# Reading an antibody interface with CcmA

The target is the cell shape determination protein CcmA, from the bacterial candidate phyla. The site lies mostly across its beta strands, where nonpolar side chains sit among polar and charged ones, and extends into neighbouring loops.

Target sequence: MDRDDKIDSIIGKSTVINGDIKVDGATKIDGTVEGNITAKDSLIVGRDAVVKGTIVCKSAIIGGQVQGNVTAHEIVELQSGARVAGDIVCKGIIIKDGVFFEGNCRMSQKTKEKQEK

The binder is an antibody Fv, starting from these chains: VH: EVQLVESGGGLVQPGGSLRLSCAASGFTFSSYAMNWVRQAPGKGLEWVGQIFNKPQSYTTHYAESVKGRFTISRDDSKNSLYLQMNSLKTEDTAVYYCARTAKLDRGLDYWGQGTTVTVSS VL: DIVMTQTPLSLSVTPGQPASISCKSSQSFLEDTLSLFLNWVLQKPGQSPQRLIYWASNRASGVPDRFSGSGSGTDFTLKISRVEAEDVGVYYCMQSLMNPTFGQGTKLEIK

Predicted structure:
């Protein structure tokens, strides 16, 4: 489990948010969010967390449940026990053993002439 | 051929209710998120809301202008999308389009022909 | 919501001449993020909207190569290298990164 000493914001396990979240710093979600999340830095979705909505972030470590699309500028890591339903767009993906992922993944942003045909 | 056909539009008084339908064909409807988009007379396009598919628990999202008054639903067994409109206002007068969310790019790749809703005394 | 702002709102162009439409978002994201979800839509007179461009620069099927899209960050452009009579209509930019939002539209007319 990563240390949280650089986390700017924590949404606690007992918290339920119905609405959109915009954060500039590194953020950990341990509760439930029904809405869209925009994070300019890293996002950690804790093992007990549930996110229903679209996530836009720099990077993500997902240990809990995401029902929605994920867009990360860098790396998305799906930890053991994670459940993700939706599409993932990122530069790279790490999927640990014991992940449930249902959806599509596209790695890297490419112009048309760089895309495989 | 992908087709989306809206129906259920008509004239309704302010405060009234109306239910729109969109019949889909030519694709696996249950695999796609679906949208409602409206266009008031002489105005631009305004997204109304979106419903995701079963893997995303049919989660819905709405424009602020309709939140709490409009409800999007779908019936995958009937290849149908619905818009329940309650507490209608004159500013809800518009042509209502259904539109499909493309996978990965998430844009609106196919649109129906629209159905007209007029809210007037 | 992400507000999309188009300029100009109206264009009148001589056939064969170029046209350019600007679209700017109210929110910034990491450099390339919004371009992955930037779309252009055309509504010809009396017709339903139809997709023209996705991923900021990719033409949808059947779209002529005189249409090109570009941009990054918050600033995006649709260009028509040589306007033809069939290009008349209203052009909307649209972002699909979050809850979709449209620009105000740009009406293209032939002089």
């Amino acid at each position: 489990m990563d240390r949280d000493d650089k986390i700017d914001s924590i949404i606690g396990k007992s918290t339920v948010i119905n609405g959109d979240i915009k954060v500039d710093g590194a953020t950990k979600i341990d509760g439930t969010v029904e809405g869209n999340i925009t994070a300019k830095d890293s996002l950690i979705v804790g093992r007990d967390a549930v996110v229903k909505g679209t996530i836009v972030c720099k990077s993500a470590i997902i240990g809990g449940q995401v029902q929605g699309n994920v867009t990360a500028h860098e790396i998305v890591e799906l930890q053991s026990g994670a459940r993700v339903a939706g599409d993932i767009v990122c530069k790279g993906i790490i999927i640990k053993d014991g992940v449930f992922f249902e959806g599509n993944c596209r790695m890297s942003q490419k112009t048309k002439e760089k895309q495989e045909k | 051929e992908v087709q989306l056909v809206e129906s259920g539009g008509g004239l309704v008084q302010p405060g009234g209710s109306l239910r729109l339908s969109c019949a889909a064909s030519g694709f696996t409807f249950s695999s796609y998120a679906m949208n409602w988009v409206r266009q008031a007379p002489g105005k631009g396009l305004e997204w109304v809301g979106q419903i995701f598919n079963k893997p995303q628990s049919y989660t819905t999202h709405y424009a602020e202008s309709v939140k709490g008054r409009f409800t999007i639903s779908r019936d995958d067994s009937k290849n149908s999308l619905y818009l329940q409109m309650n507490s209608l206002k004159t500013e809800d007068t518009a042509v209502y389009y259904c539109a499909r969310t493309a996978k990965l790019d998430r844009g609106l790749d196919y649109w129906g022909q629209g159905t007209t809703v007029t809210v007037s005394s | 919501d992400i507000v999309m702002t188009q300029t100009p709102l109206s264009l009148s162009v001589t056939p064969g001449q170029p046209a350019s439409i600007s679209c700017k978002s109210s929110q910034s994201f990491l450099e390339d993020t919004l371009s992955l979800f930037l779309n252009w839509v055309l509504q010809k007179p009396g017709q339903s909207p139809q997709r023209l461009i996705y991923w900021a620069s990719n033409r949808a099927s059947g779209v002529p190569d005189r249409f090109s899209g570009s941009g990054s960050g918050t600033d995006f452009t649709l260009k028509i290298s040589r306007v033809e009579a069939e290009d008349v209509g209203v052009y909307y930019c649209m972002q699909s990164l979050m809850n979709p939002t449209f620009g105000q539209g740009t009406k293209l007319e032939i002089k």

Numbering is sequential along each chain, and binder residues are labelled heavy or light. All structures here are computer models, and every effect on binding is predicted from them rather than measured. Each variant is built on the template, the best design so far.

## 1. Heavy P55L

What happens when leucine replaces proline at heavy 55, in CDR-H2?

Result: The variant scores above the start and becomes the template. Both side chains rest against target E102, while neighbouring heavy Q56 trades contact with target G86 for Q67. Removing proline's backbone constraint may let the loop settle differently.

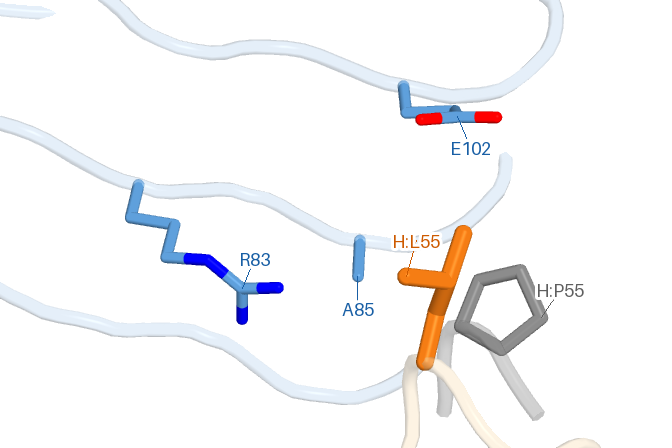
Heavy P55L near target R83, A85 and E102, with the old side chain gray, the new one orange and target residues blue. Dashes in these pictures mark polar contacts in a single prediction; the description keeps to bonds found in a majority of the models.

## 2. Heavy Q56R and R106K

How does arginine at heavy 56 fare alongside lysine at heavy 106, in CDR-H3?

Result: The pair is predicted to weaken binding greatly. Heavy R106 lies against target N69 and hydrogen-bonds to T71 and the V70 backbone. Lysine keeps the charge but none of these contacts, plausibly because it lacks arginine's broad array of donors. Heavy R56 gains a bond to target N69, but the binder shifts, bringing heavy D105 near the similarly negative target D87.

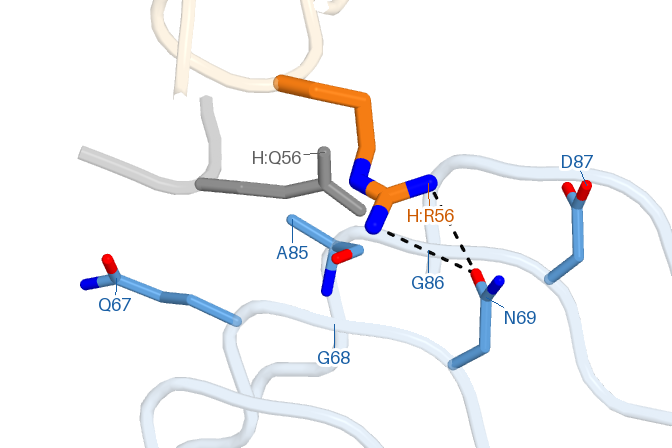
Heavy Q56R with target Q67, G68, N69, A85, G86 and D87.

## 3. Heavy T59W and light L30F

What follows from tryptophan at heavy 59, in CDR-H2, and phenylalanine at light 30, in CDR-L1?

Result: Predicted binding strengthens, and both substitutions carry forward. Heavy T59 only grazes target K52, whereas tryptophan covers E34, K52 and G53. Light F30 keeps leucine's contacts with target K58 and H73 and adds K40 and C57. Flat rings can lie along the carbon stems of lysines, which may help at either position.

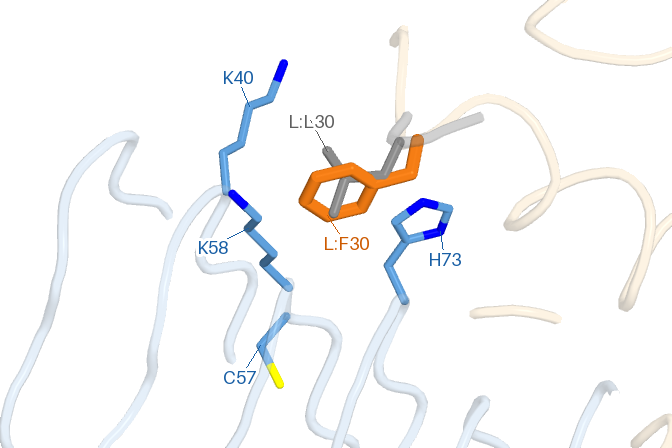
Light L30F among target K40, C57, K58 and H73.

## 4. Light F37W

Does a larger ring suit light 37, in CDR-L1?

Result: Tryptophan scores below the template, so phenylalanine stays. Both rings meet target T71 and V89, and light W55 even gains contact with V89. The contacts do not explain the decline.

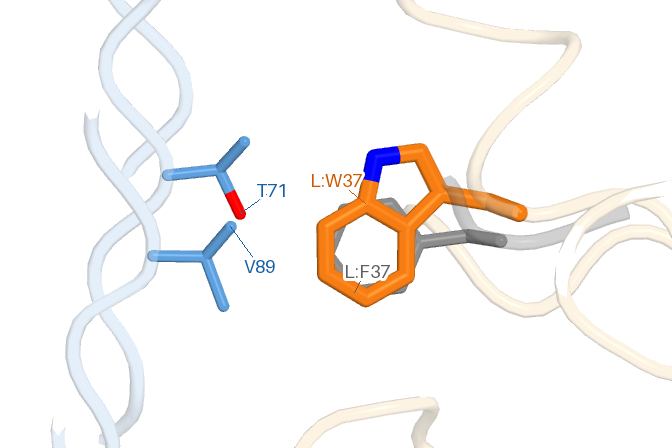
Light F37W beside target T71 and V89.

## 5. Heavy L55R and light F30N

What if heavy 55 becomes arginine and light 30 asparagine?

Result: This variant scores far below the template. Heavy R55 hardly reaches target E102, despite their opposite charges. Light N30 retains target H73 but gives up K40, C57 and K58. Lost packing at either position probably outweighs a new contact between light F29 and target T38.

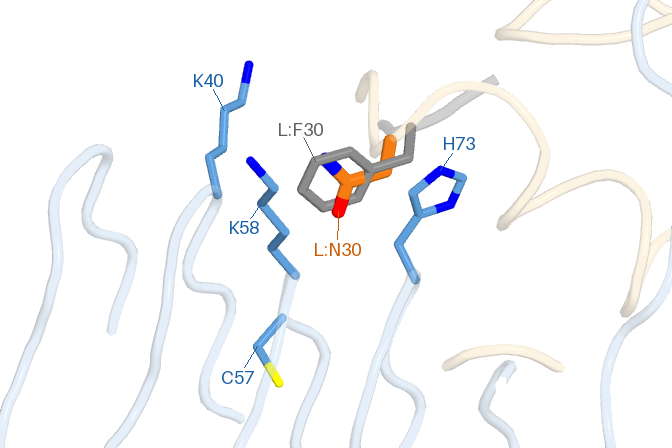
Light F30N with target K40, C57, K58 and H73.

## 6. Heavy L104W and light D32W

How does the interface respond to tryptophans at heavy 104, in CDR-H3, and light 32, in CDR-L1?

Result: Binding is predicted to weaken sharply. Light W32 reaches target K40, V56, C57, K58 and H73, where aspartate has no lasting contact. However, heavy W104 loses leucine's backbone hydrogen bond to target D87, the binder moves, and heavy R106 releases target N69 and T71. The added bulk seems to displace more useful contacts than it creates, even with a new salt bridge from heavy K103 to target D87.

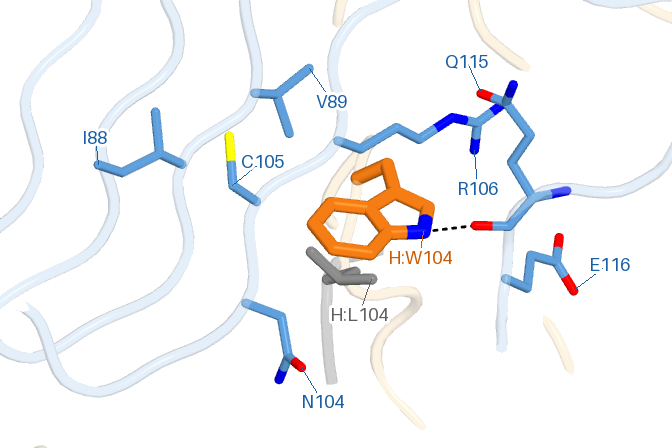
Heavy L104W near target I88, V89, N104, C105 and R106.

## 7. Heavy F52Y and light F30P

What comes of tyrosine at heavy 52, in CDR-H2, with proline at light 30?

Result: The pair scores far below the template. Either ring at heavy 52 only skims target Q67 to N69. Light P30 keeps just target H73 of phenylalanine's partners and may also constrain the loop. New links from light E31 to target K91 and light T33 to target H73 do not compensate.

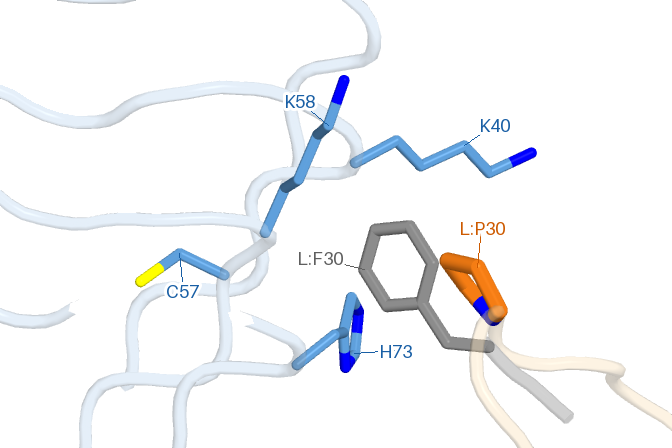
Light F30P beside target K40, C57, K58 and H73.

## 8. Heavy Q56N and light S28W

Where does a shorter amide at heavy 56, plus tryptophan at light 28 in CDR-L1, leave the design?

Result: Predicted binding is much weaker. Heavy Q56 hydrogen-bonds to the target A85 backbone, which asparagine appears too short to do. Heavy L104 also loses its bond to target D87. Light 28 makes no stable target contact with either side chain.

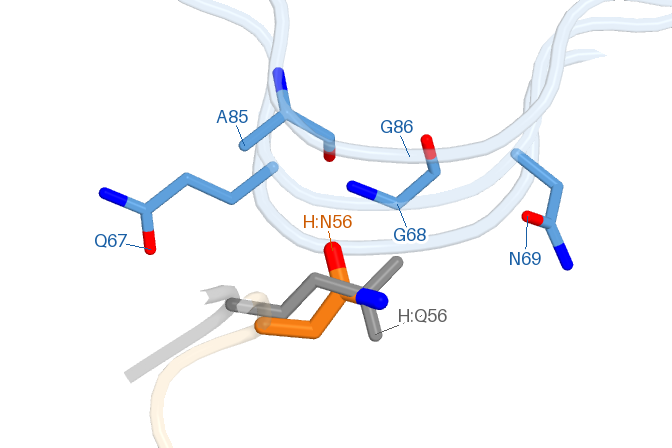
Heavy Q56N near target Q67, G68, N69, A85 and G86.

## 9. Light F37R

Does arginine suit light 37?

Result: It scores far below phenylalanine. Arginine hydrogen-bonds to target T71 but gives up the ring's packing against T71 and V89. The binder shifts, and heavy R106 loses target N69 and T71. A charged group seems a poor cover for this partly nonpolar patch.

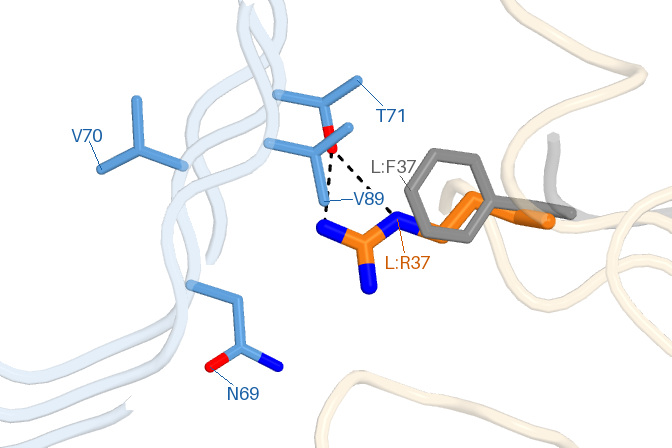
Light F37R with target N69, V70, T71 and V89.

## 10. Light L97Y

What does tyrosine do at light 97, in CDR-L3?

Result: The substitution is predicted to weaken binding. Leucine spans target V56 and T71, while tyrosine meets only V56. Light M98 also loses target N36, and heavy Q56 no longer rests against target A85. The compact, branched side chain probably fits this space better.

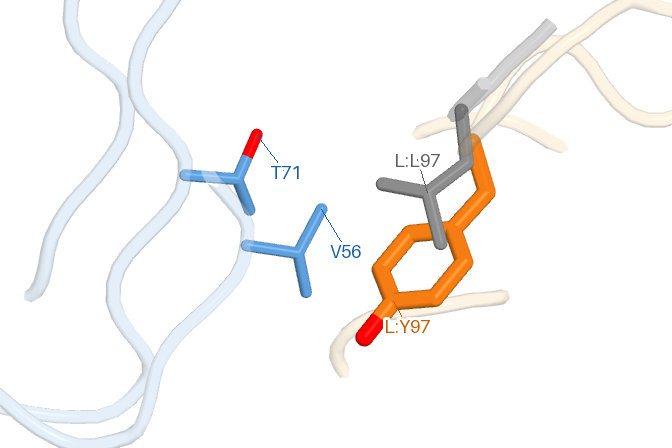
Light L97Y beside target V56 and T71.

## 11. Light L36K

How does lysine fare at light 36, in CDR-L1?

Result: The variant falls far below the template. Leucine only brushes target V89 and S108, yet with lysine the complex cannot be modelled reliably. A charge near valine might be unfavorable, but there are no dependable new contacts to test that idea.

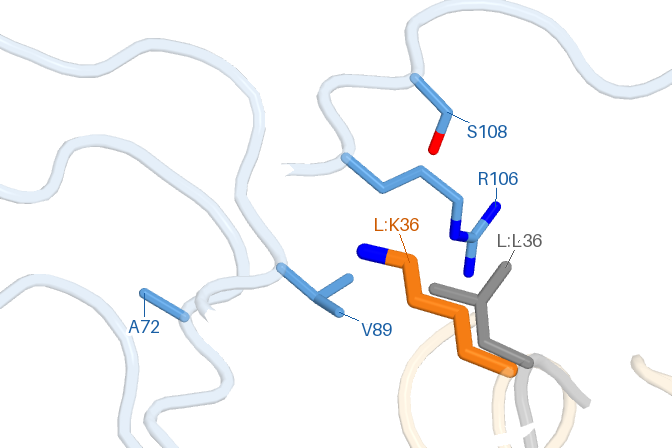
Light L36K with target A72, V89, R106 and S108.

## 12. Heavy L55A and light M98L

What happens with alanine at heavy 55 and leucine at light 98, in CDR-L3?

Result: The pair scores above the template and replaces it. Heavy A55 trades leucine's packing against target E102 for glancing contacts with Q67, A85 and E102. Light L98 keeps methionine's partners, target N36 and V56, and light F29 gains target T38. Leucine may fill the space with less flexibility to lose, but the contacts give no clear explanation, and neither substitution is tested alone.

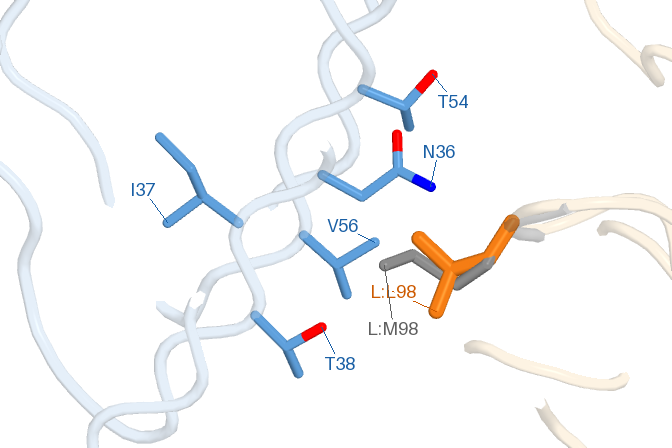
Light M98L near target N36, I37, T38, T54 and V56.

## 13. Heavy S57N and light L98F

What if heavy 57, in CDR-H2, grows to asparagine and light 98 to phenylalanine?

Result: Much weaker binding is predicted. The hydrogen bond from heavy S57 to target Q67 disappears, as does that from heavy Q56 to the target A85 backbone. Light F98 adds target T54, but light F29 loses target V56. Either larger side chain may unsettle its neighbours.

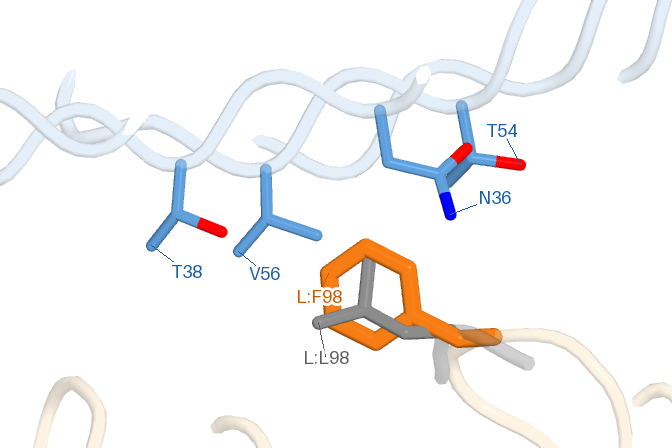
Light L98F with target N36, T38, T54 and V56.

## 14. Heavy R106T and light F30Y

How do threonine at heavy 106 and tyrosine at light 30 compare with the template?

Result: Together they score far below it. Heavy T106 scarcely meets target N69 and lacks arginine's bonds to V70 and T71, presumably for want of reach. Light Y30 holds target K58 and H73 but loses K40 and C57. The binder also shifts, so the tyrosine hydroxyl need not be the cause.

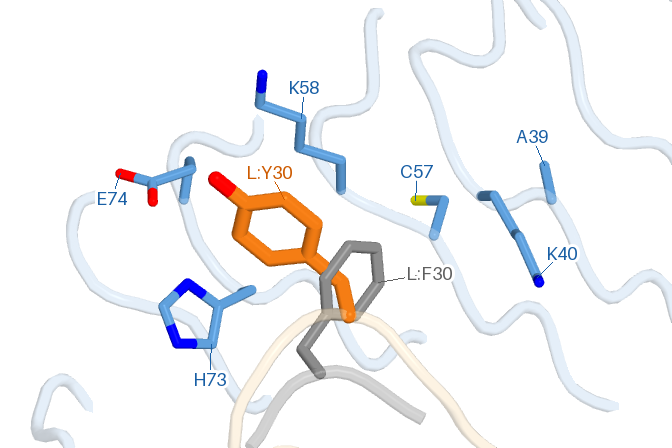
Light F30Y among target A39, K40, C57, K58, H73 and E74.

## 15. Light E31Q and L98Y

What follows from removing the charge at light 31, in CDR-L1, and placing tyrosine at light 98?

Result: Predicted binding weakens greatly, and the template stays. Neither residue at light 31 holds a persistent target contact. Light Y98 adds target T54 to N36 and V56, while heavy Q56 loses target Q67. These modest changes do not readily explain so large a drop.

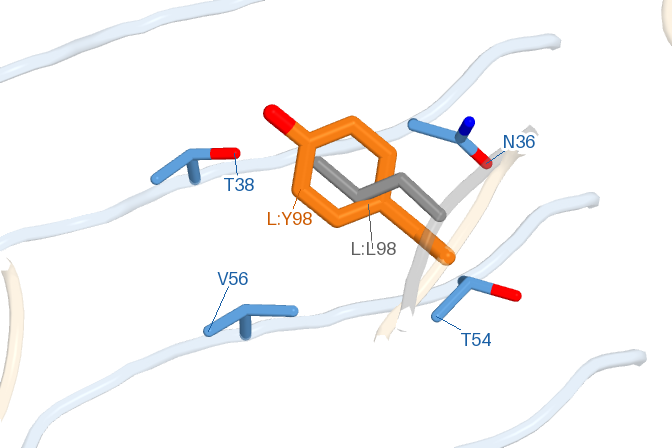
Light L98Y near target N36, T38, T54 and V56.

## What CcmA wants from a binder

The best design is variant 12, which scores far above the start. Relative to the start, it carries heavy P55A and T59W and light L30F and M98L, and its interface is modelled with confidence.

Final sequences: VH: EVQLVESGGGLVQPGGSLRLSCAASGFTFSSYAMNWVRQAPGKGLEWVGQIFNKAQSYWTHYAESVKGRFTISRDDSKNSLYLQMNSLKTEDTAVYYCARTAKLDRGLDYWGQGTTVTVSS VL: DIVMTQTPLSLSVTPGQPASISCKSSQSFFEDTLSLFLNWVLQKPGQSPQRLIYWASNRASGVPDRFSGSGSGTDFTLKISRVEAEDVGVYYCMQSLLNPTFGQGTKLEIK

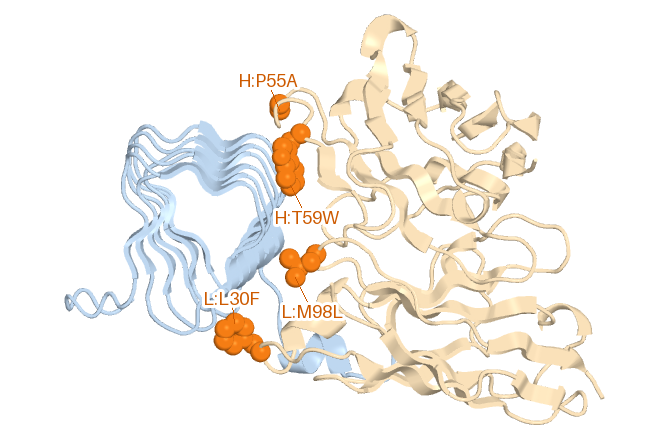
The final complex, with the target pale blue, the binder pale orange and side chains that differ from the start as orange spheres.

On the light chain, the predictions favor closely fitted nonpolar side chains: phenylalanine at 30 against target K40, C57, K58 and H73, phenylalanine at 37 over target T71 and V89, and leucines at 97 and 98 around target V56.

On the heavy chain, they favor keeping the hydrogen bonds: Q56 to the target A85 backbone, S57 to target Q67, R106 to target V70 and T71, and the backbone bond between L104 and target D87. Tryptophan at heavy 59 and alanine at heavy 55 accompany these. Many of these preferences rest on paired substitutions, so individual contributions remain uncertain.

The predictions argue against positive charge at light 36 or 37 and bulkier side chains at light 37 or 97. More tentatively, they disfavor small residues at light 30 and rings at light 98. Added contact tends to score well only when the existing hydrogen bonds and the binder's placement survive.